# Reading a minibinder interface on Acidiplasma alpha-amylase

The target is an alpha-amylase from Acidiplasma, and the binder is a 72-residue miniprotein. Nothing here is measured experimentally: every structure and binding effect is a computational prediction.

Target sequence: MTDNVIMYFEVHQPRRLRPYRRYEIGNNNSFFWDSENERIFKRISEKSYIPATRILMENNINATFSLSGTFIEQAEVFYPEVLDVFKEYFKSGLGELLDETYYHSLAGIYDENEFKKQISMHAEKMKNVFGIKPKNFRNTELIYNTNIGRIVKNIGYNLILTEFTDRFNNANSPNFVYKDINGLGMLLRNYNLSDDISFRFSNRSWPEFPLTAEKYASWIKHSEGDVINIFMDYETFGEHQDSSTGIFEFLKSLKTEMIKNNINDLRVNDALKFSVKSVINTDSTISWADTWRDLSPWTGNSMQVEALNILLSKGDKIDEKLFGYLQTSDNFYYMAAGTGPDQEVHEYFNPYKSPYNAFFYFTNILENF

Starting binder: GKEELLESLDNEQRLMEYLGSKGVAPEKYVFVEKEVLDNKEFAEEAVRLFLEGEYEKLEEYINENFEKYKKQ

This is the structural model for those sequences.
């Protein structure tokens, strides 16, 4: 029996690079696909961010967010109304903001100084835009290893979010608060319950279809543990699950069903109230993506590795702002090549028709430096 | 001149997009992309075979050069 749920939503929009042609090298310094970025940003803001956030506010739903620096910058330029809606939500006291890397980057893996710099940039942006100093942290793609935990703890954050996996010793369930060996509090994503919304909501072949708020609240209540961690992309609401699927009606009804079942909707910081179940550790790097929940979604093939290596080798030759955008993890995610259900997700997000095009256009841009 | 250079670079673009459409192994694709950029003789021969529609010979040429590269 569990009386508590934390809902965390990732808000991130990459600043997509143009399909940059070989003949443009040395001849064109316009690298960003801002006409496409603006089109996508406005569409998702109208279909997802604005209506979902209004539902949260109107139904008194507590939630926790990460808003990437690239999302904020594009909102400021393309669609300031979305920031106004988020500001209103956080002003109401219902929301918590997390810190992350400013550019939604893999920097925690390859450069501790770059990682800390991007976190500091993000913290400053949260203060300037929202007047909020985040107390808790979420790394790009929920990537965690012991070294990342050390860095994040030393900066002064209380909690980090990551994925539940059997590669943690001493963690038998995602439904408790843990600490890592650095003393950093840890929340582990309940991937079953999270994926039931984000991936399965509209899947008519799923035996539990249709997913009603009543059924979902019952599943939460009858779970073992202290708190259920439901972590997903915010774009689930309205973009990945279109409004015609009933996803917004589900979100509205969820608060009512939680009240009926005496379930408290908490923010990440509220998890500090719970006793730490155990100290956990892993010898590996965890993520929330793909079957293996490791780094392979961004580094698993030669194109991904080569692109990252070239970028890092040229870092001192690239202006700081561009270098930041090039580090956005999405660029490497698009380069994943393979087969099966994991690859279908990579292709869903890839704007370039193939992972080979993603690699080729990215490296063409790097040849300018 | 400039127009000739731009046409040559466009043909390299088309070659690389063709190879990507065929799902070449990532490590071979990385190799070809580096060679097209850095090795004029390789780029010219690969582009020639591609433009002439000699796709089996193109694949053989790439494989021979990739195998030599791997042995280094």
């Amino acid at each position: 029996m569990t009386d508590n749920v934390i809902m965390y939503f990732e808000v991130h929009q990459p600043r997509r690079l143009r399909p940059y042609r070989r003949y443009e090298i040395g001849n064109n310094n316009s690298f960003f696909w801002d006409s496409e970025n603006e089109r996508i940003f406005k569409r998702i803001s109208e279909k997802s961010y604005i209506p979902a956030t209004r539902i949260l506010m109107e139904n008194n739903i507590n939630a926790t967010f990460s808003l990437s620096g690239t999302f904020i910058e594009q909102a400021e330029v393309f669609y300031p109304e979305v920031l106004d809606v988020f500001k209103e939500y956080f002003k109401s006291g219902l929301g918590e903001l997390l810190d992350e890397t400013y550019y939604h980057s893999l920097a925690g893996i390859y450069d501790e100084n770059e990682f800390k710099k991007q976190i500091s940039m993000h913290a400053e942006k949260m203060k300037n835009v929202f007047g909020i100093k985040p107390k808790n942290f979420r790394n790009t793609e929920l990537i965690y290893n012991t070294n990342i935990g050390r860095i994040v703890k030393n900066i002064g954050y209380n909690l980090i979010l990551t994925e539940f996996t059997d590669r943690f010793n001493n963690a038998n369930s995602p439904n408790f608060v843990y600490k890592d060996i650095n003393g950093l509090g840890m929340l582990l994503r309940n991937y079953n319950l999270s994926d039931d919304i984000s991936f399965r909501f509209s899947n008519r072949s799923w035996p539990e279809f249709p997913l009603t708020a009543e059924k979902y609240a019952s599943w939460i209540k009858h779970s073992e543990g202290d708190v259920i961690n439901i972590f997903m992309d915010y774009e689930t609401f309205g973009e990945h699950q279109d409004s015609s699927t009933g996803i917004f009606e589900f979100l509205k009804s969820l608060k009512t069903e939680m009240i009926k079942n005496n379930i408290n909707d908490l923010r990440v910081n509220d998890a500090l109230k719970f006793s730490v179940k155990s100290v956990i550790n892993t010898d590996s790097t965890i993520s929330w993506a793909d079957t293996w929940r490791d780094l392979s979604p961004w580094t698993g093939n030669s194109m991904q590795v080569e692109a990252l290596n070239i970028l890092l080798s040229k870092g001192d030759k690239i202006d700081e702002k561009l270098f930041g955008y090039l580090q956005t993890s999405d660029n490497f995610y698009y380069m994943a090549a393979g087969t099966g259900p994991d690859q279908e997700v990579h292709e869903y997000f890839n704007p370039y028709k193939s992972p080979y095009n993603a690699f080729f256009y990215f490296t063409n841009i790097l040849e300018n430096f | 001149g400039k127009e000739e250079l731009l046409e040559s670079l466009d043909n390299e673009q088309r070659l690389m997009e063709y190879l990507g459409s065929k799902g070449v192994a990532p490590e071979k694709y990385v190799f070809v992309e580096k060679e097209v950029l850095d090795n004029k003789e390789f780029a010219e021969e690969a582009v020639r075979l591609f433009l002439e529609g000699e796709y089996e010979k193109l694949e053989e040429y790439i494989n021979e050069n990739f195998e030599k590269y791997k042995k280094q």

The binder presents two helices and their connecting loop. Helix 1 lies against target R21, R22, Y23 and F360, while the loop reaches target Y356. Helix 2 covers a mostly nonpolar surface including target M303 and F359, with target E306 alongside.

Each round changes the parent sequence, the best binder so far, and is judged against it.

## Round 1: K34Q

Binder K34, in helix 2, packs against target E306 and forms a salt bridge with it. Against the target, K34Q makes for a much worse predicted binder, and the parent stays.

The variant has no reliable pose from which to read contacts. Glutamine is polar but neutral, so the missing charge pair is the likely cause.

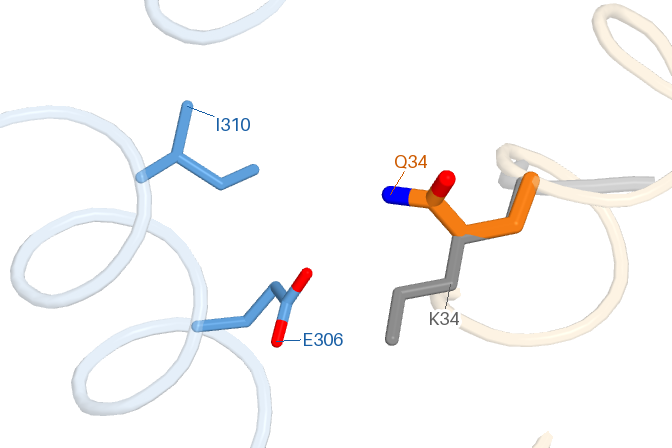
K34Q overlaid on the parent's pose near target E306 and I310, with the old side chain gray, the new one orange and target residues blue. Dashes in these pictures mark polar contacts in a single prediction; a bond that most other predictions lack is treated as absent in the text.

## Round 2: Y29F + V36I

In helix 2, Y29 rests on target M303, Y356 and F359, and V36 only grazes target R22. Together, the changes shift predicted binding favorably, and this variant becomes the parent.

F29 keeps the same partners without a hydroxyl, and the larger I36 packs against target R22. Binder D10 gains contact with target Y23 and binder Q13 hydrogen-bonds to target N364, while binder E33 loses its salt bridge to target R22. Better nonpolar packing may explain the gain, but neither change can be credited alone.

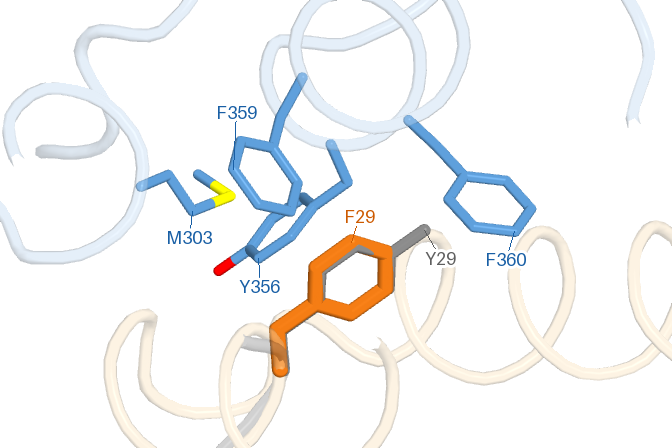
Y29F beside target M303, Y356, F359 and F360.

## Round 3: V30G

V30, in helix 2, sits against target S302, M303, E306 and F359. The V30G variant is predicted to bind far less avidly than the parent and is dropped.

No dependable pose emerges. Glycine probably leaves a gap in the interface, and its flexibility may also loosen the helix.

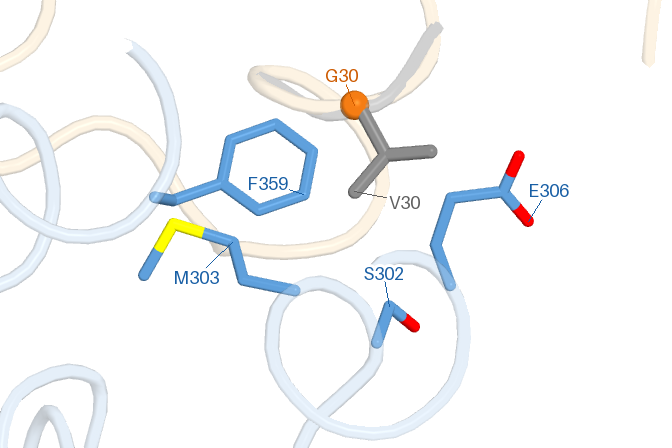
V30G overlaid on the parent's pose among target S302, M303, E306 and F359.

## Round 4: F29A

The ring of binder F29 contacts target M303, Y356 and F359. With F29A, the binder is predicted to grip about as well as before, and F29 stays.

Alanine still touches target M303 and Y356 but misses F359. Contacts shift elsewhere, including a new hydrogen bond from binder E17 to target Y361. Such adjustments may compensate, and the ring appears dispensable here.

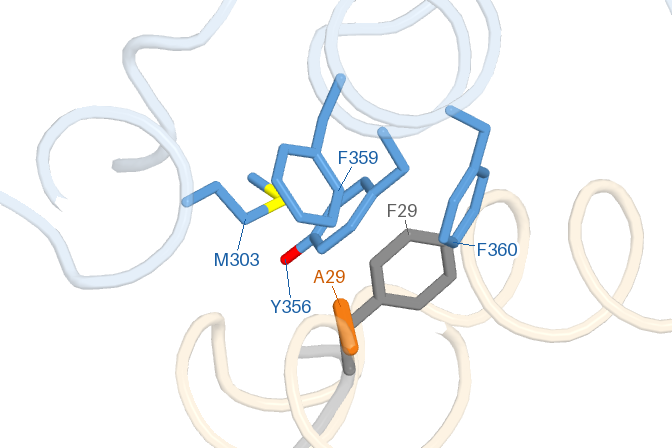
F29A with target M303, Y356, F359 and F360.

## Round 5: E17Y + K34L

E17, in helix 1, forms a salt bridge with target R21, as binder K34 does with target E306. The pair makes for a far worse predicted binder, so the parent stands.

The pose is too uncertain to interpret. Neither replacement carries a charge, and the result agrees with round 1 on the value of K34, though it cannot reveal the separate cost of E17Y.

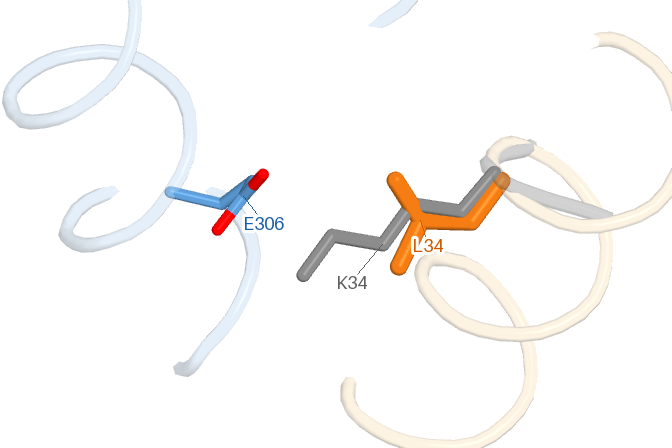
K34L overlaid on the parent's pose next to target E306.

## Round 6: Q13S + G23V

Q13, in helix 1, packs on target R21 and F360 and hydrogen-bonds to target N364 and the R22 backbone. Binder G23, in the loop, brushes target Y356. Placed in the parent, these changes shift predicted binding unfavorably and are discarded.

S13 keeps those contacts except the bond to target N364, while binder V23 finds no lasting partner. Serine may be too short, or valine may strain the loop; new hydrogen bonds elsewhere evidently do not make up the loss.

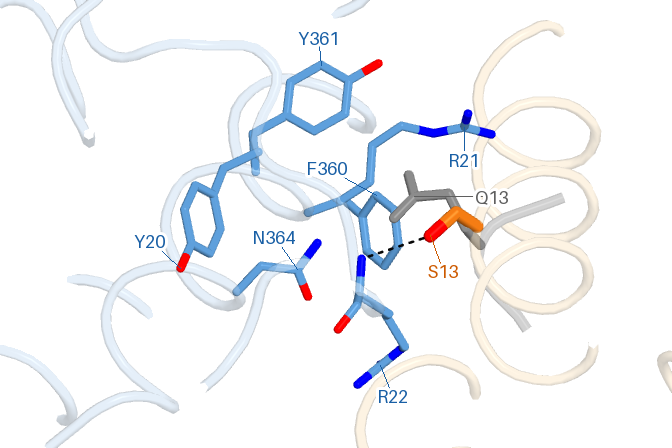
Q13S among target R21, R22, F360 and N364.

## Round 7: E27G

E27, in helix 2, makes only glancing contact with target S302. The E27G variant is expected to bind much less avidly and is set aside.

Glycine makes the same faint contact, so the interface does not explain the drop. A less stable helix is one possibility.

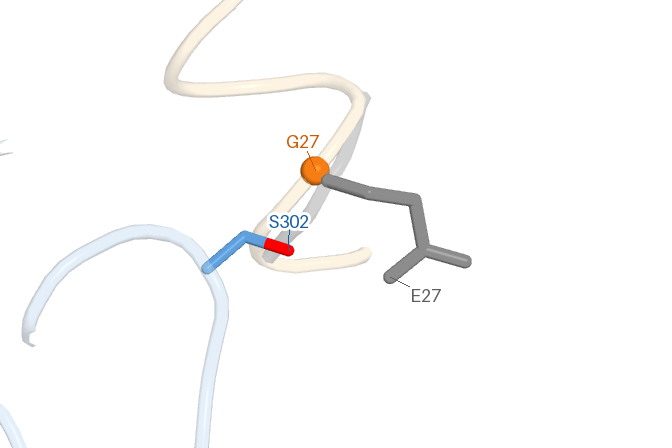
E27G near target S302.

## Round 8: V24W

In the loop, V24 hydrogen-bonds through its backbone to target Y356. With V24W, the modelled grip is far worse, and valine stays.

The backbone bond survives, but tryptophan adds no packing, and binder Q13 loses its bond to target N364. The bulky ring may disturb how the binder sits.

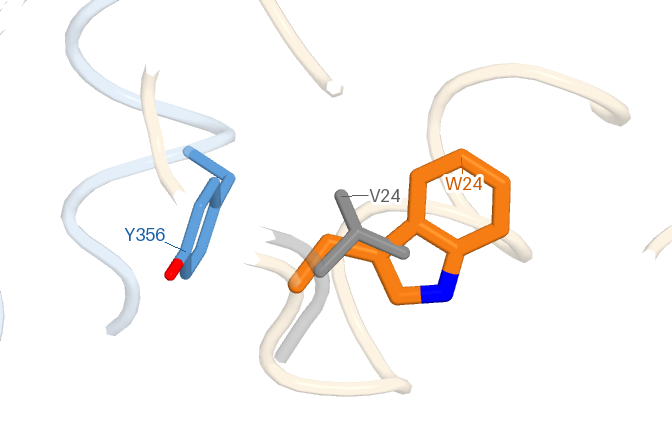
V24W beside target Y356.

## Round 9: E12F

E12, in helix 1, packs against target R22 and forms a salt bridge with it. E12F makes for a worse predicted binder and is not kept.

Phenylalanine preserves the packing but loses the charge pair. An aromatic ring can sit well against arginine, yet here a carboxylate seems the better partner.

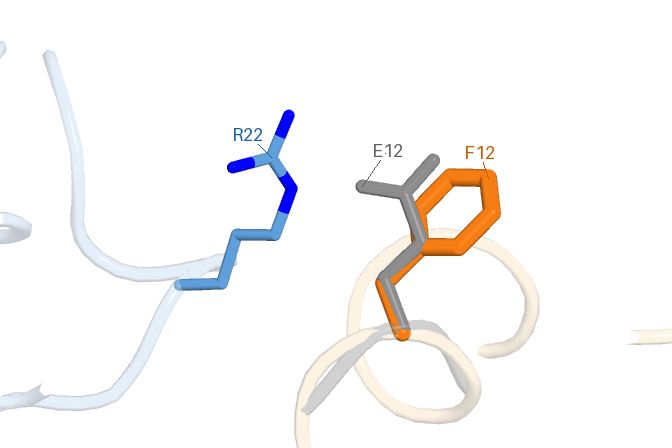
E12F beside target R22.

## Round 10: L37W

L37, in helix 2, touches target R22 and E367. L37W leaves predicted binding about where it was, so leucine remains.

Tryptophan meets the same two residues. This position apparently has room for bulk but offers little in return.

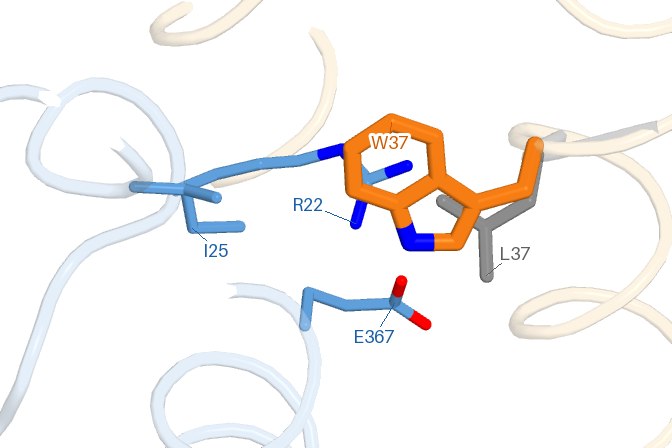
L37W with target R22, I25 and E367.

## Round 11: E33Y

E33, in helix 2, lies against target F359 and F360. The E33Y variant is predicted to bind more avidly, and it becomes the parent.

Tyrosine keeps both partners and adds target I310 and T363. Binder L6 also gains contact with target Y23, while binder L37 leaves target R22. An aromatic ring probably suits this nonpolar patch better than a carboxylate with no salt bridge.

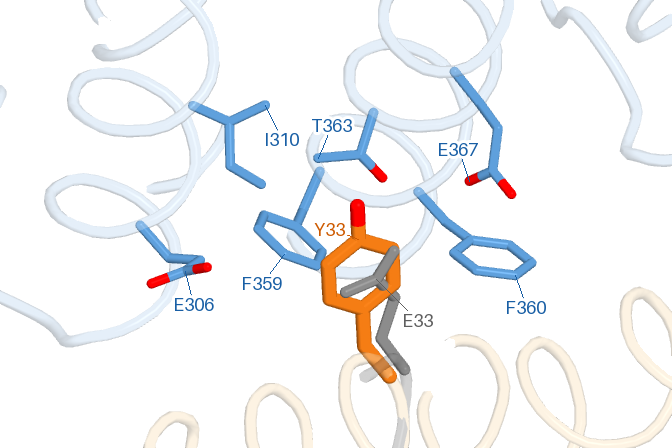
E33Y among target I310, F359, F360 and T363.

## Round 12: V24I

Binder V24 still holds target Y356 through a backbone hydrogen bond. With V24I, the predicted grip is about the same, and the parent is retained.

Isoleucine keeps the bond and adds packing on target Y356, without clear benefit. Alongside round 8, this suggests the loop accepts a modest increase in size but not a large ring.

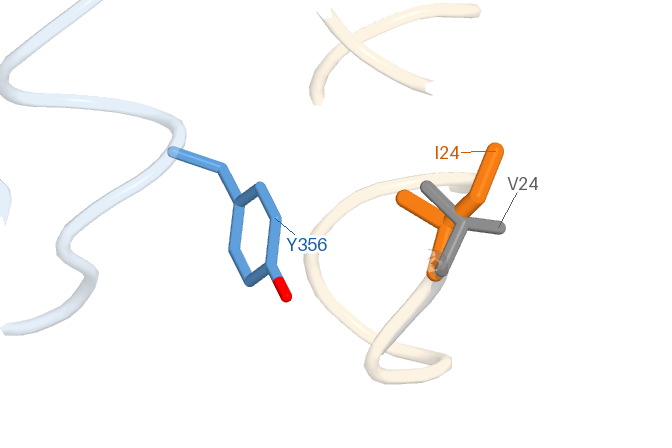
V24I beside target Y356.

## Round 13: R14Y + V30Y

R14, in helix 1, sits near the like charge of target R21, while binder V30 nestles against target S302, M303, E306 and F359. The pair makes for a much worse predicted binder and is dropped.

Binder Y14 hardly reaches target R21. Binder Y30 loses target S302 and M303, and binder K34 parts from target E306. Tyrosine may be too large for valine's niche, outweighing any relief of repulsion, although the changes are not tested separately.

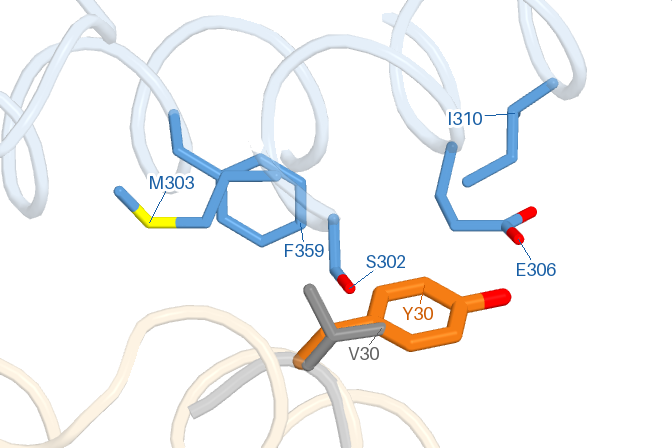
V30Y among target S302, M303, E306 and F359.

## Round 14: L6I + Q13R

In helix 1, L6 contacts target Y23, while Q13 packs on target R21 and F360 and bonds to target N364 and the R22 backbone. These changes shift predicted binding sharply for the worse, and the parent stays.

I6 keeps its contact. R13 still packs, but loses both hydrogen bonds and brings positive charge near target R21, whose salt bridge with binder E17 disappears. Arginine is the likelier culprit, though L6I may contribute.

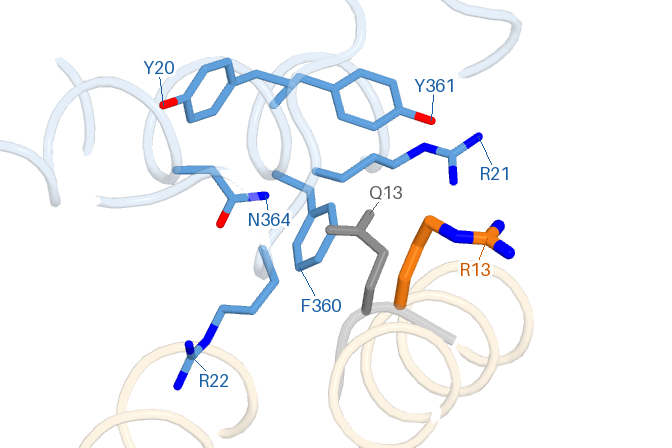
Q13R among target R21, R22, F360 and N364.

## Round 15: L9S + F29Y

L9, in helix 1, packs on target R22 and Y23, and binder F29 on target M303, Y356 and F359. This variant is expected to bind less avidly and is not adopted.

Y29 keeps the same partners, but S9 loses target R22. Binder D10 loses its salt bridge to target R21 and its contact with target Y23, and binder Q13 its bond to target N364. Since position 29 tolerates alanine, losing leucine is the more plausible cause, though the restored hydroxyl could also matter.

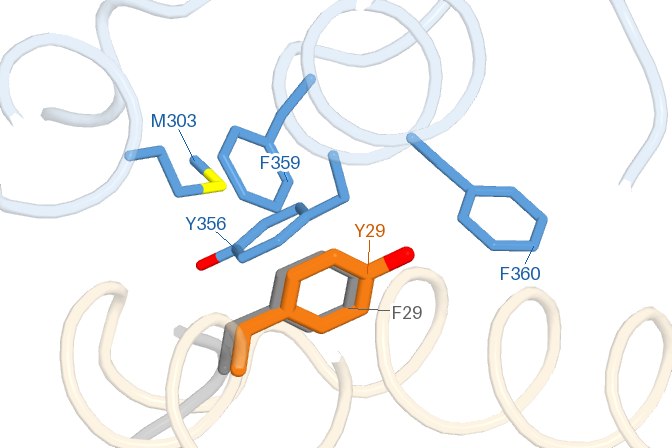
F29Y beside target M303, Y356, F359 and F360.

## What the target wants

The best design comes from round 11 and carries Y29F + V36I + E33Y. Its modelled interface is confident, and its predicted binding is far better than the starting binder's.

Final binder: GKEELLESLDNEQRLMEYLGSKGVAPEKFVFVYKEILDNKEFAEEAVRLFLEGEYEKLEEYINENFEKYKKQ

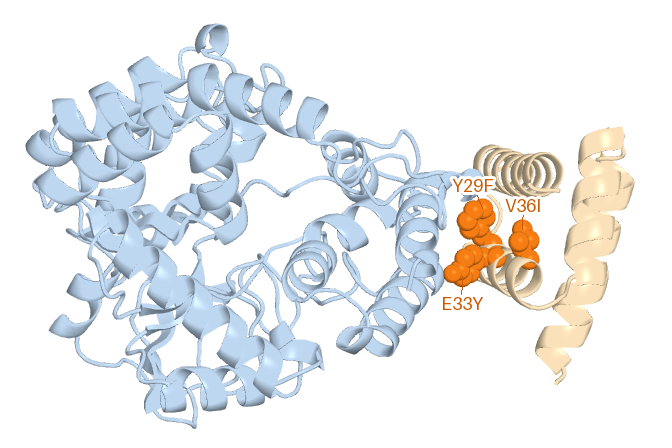
The final complex, with the target pale blue, the binder pale orange and side chains that differ from the start as orange spheres.

On helix 2, the predictions favor a compact nonpolar residue at 30, tyrosine at 33 against target I310, F359 and F360, and lysine at 34 opposite target E306. Positions 29 and 37 are more forgiving, and the loop accepts valine or isoleucine at 24.

On helix 1, they favor an acid at 12 facing target R22. Changes made only in pairs more tentatively support leucine at 9, glutamine at 13 and an acid at 17 facing target R21.

The predictions disfavor glycine at 27 or 30, tryptophan at 24 and neutral replacements for the salt bridges at 12 and 34. A large ring at 30 and added positive charge near target R21 are probably best avoided too.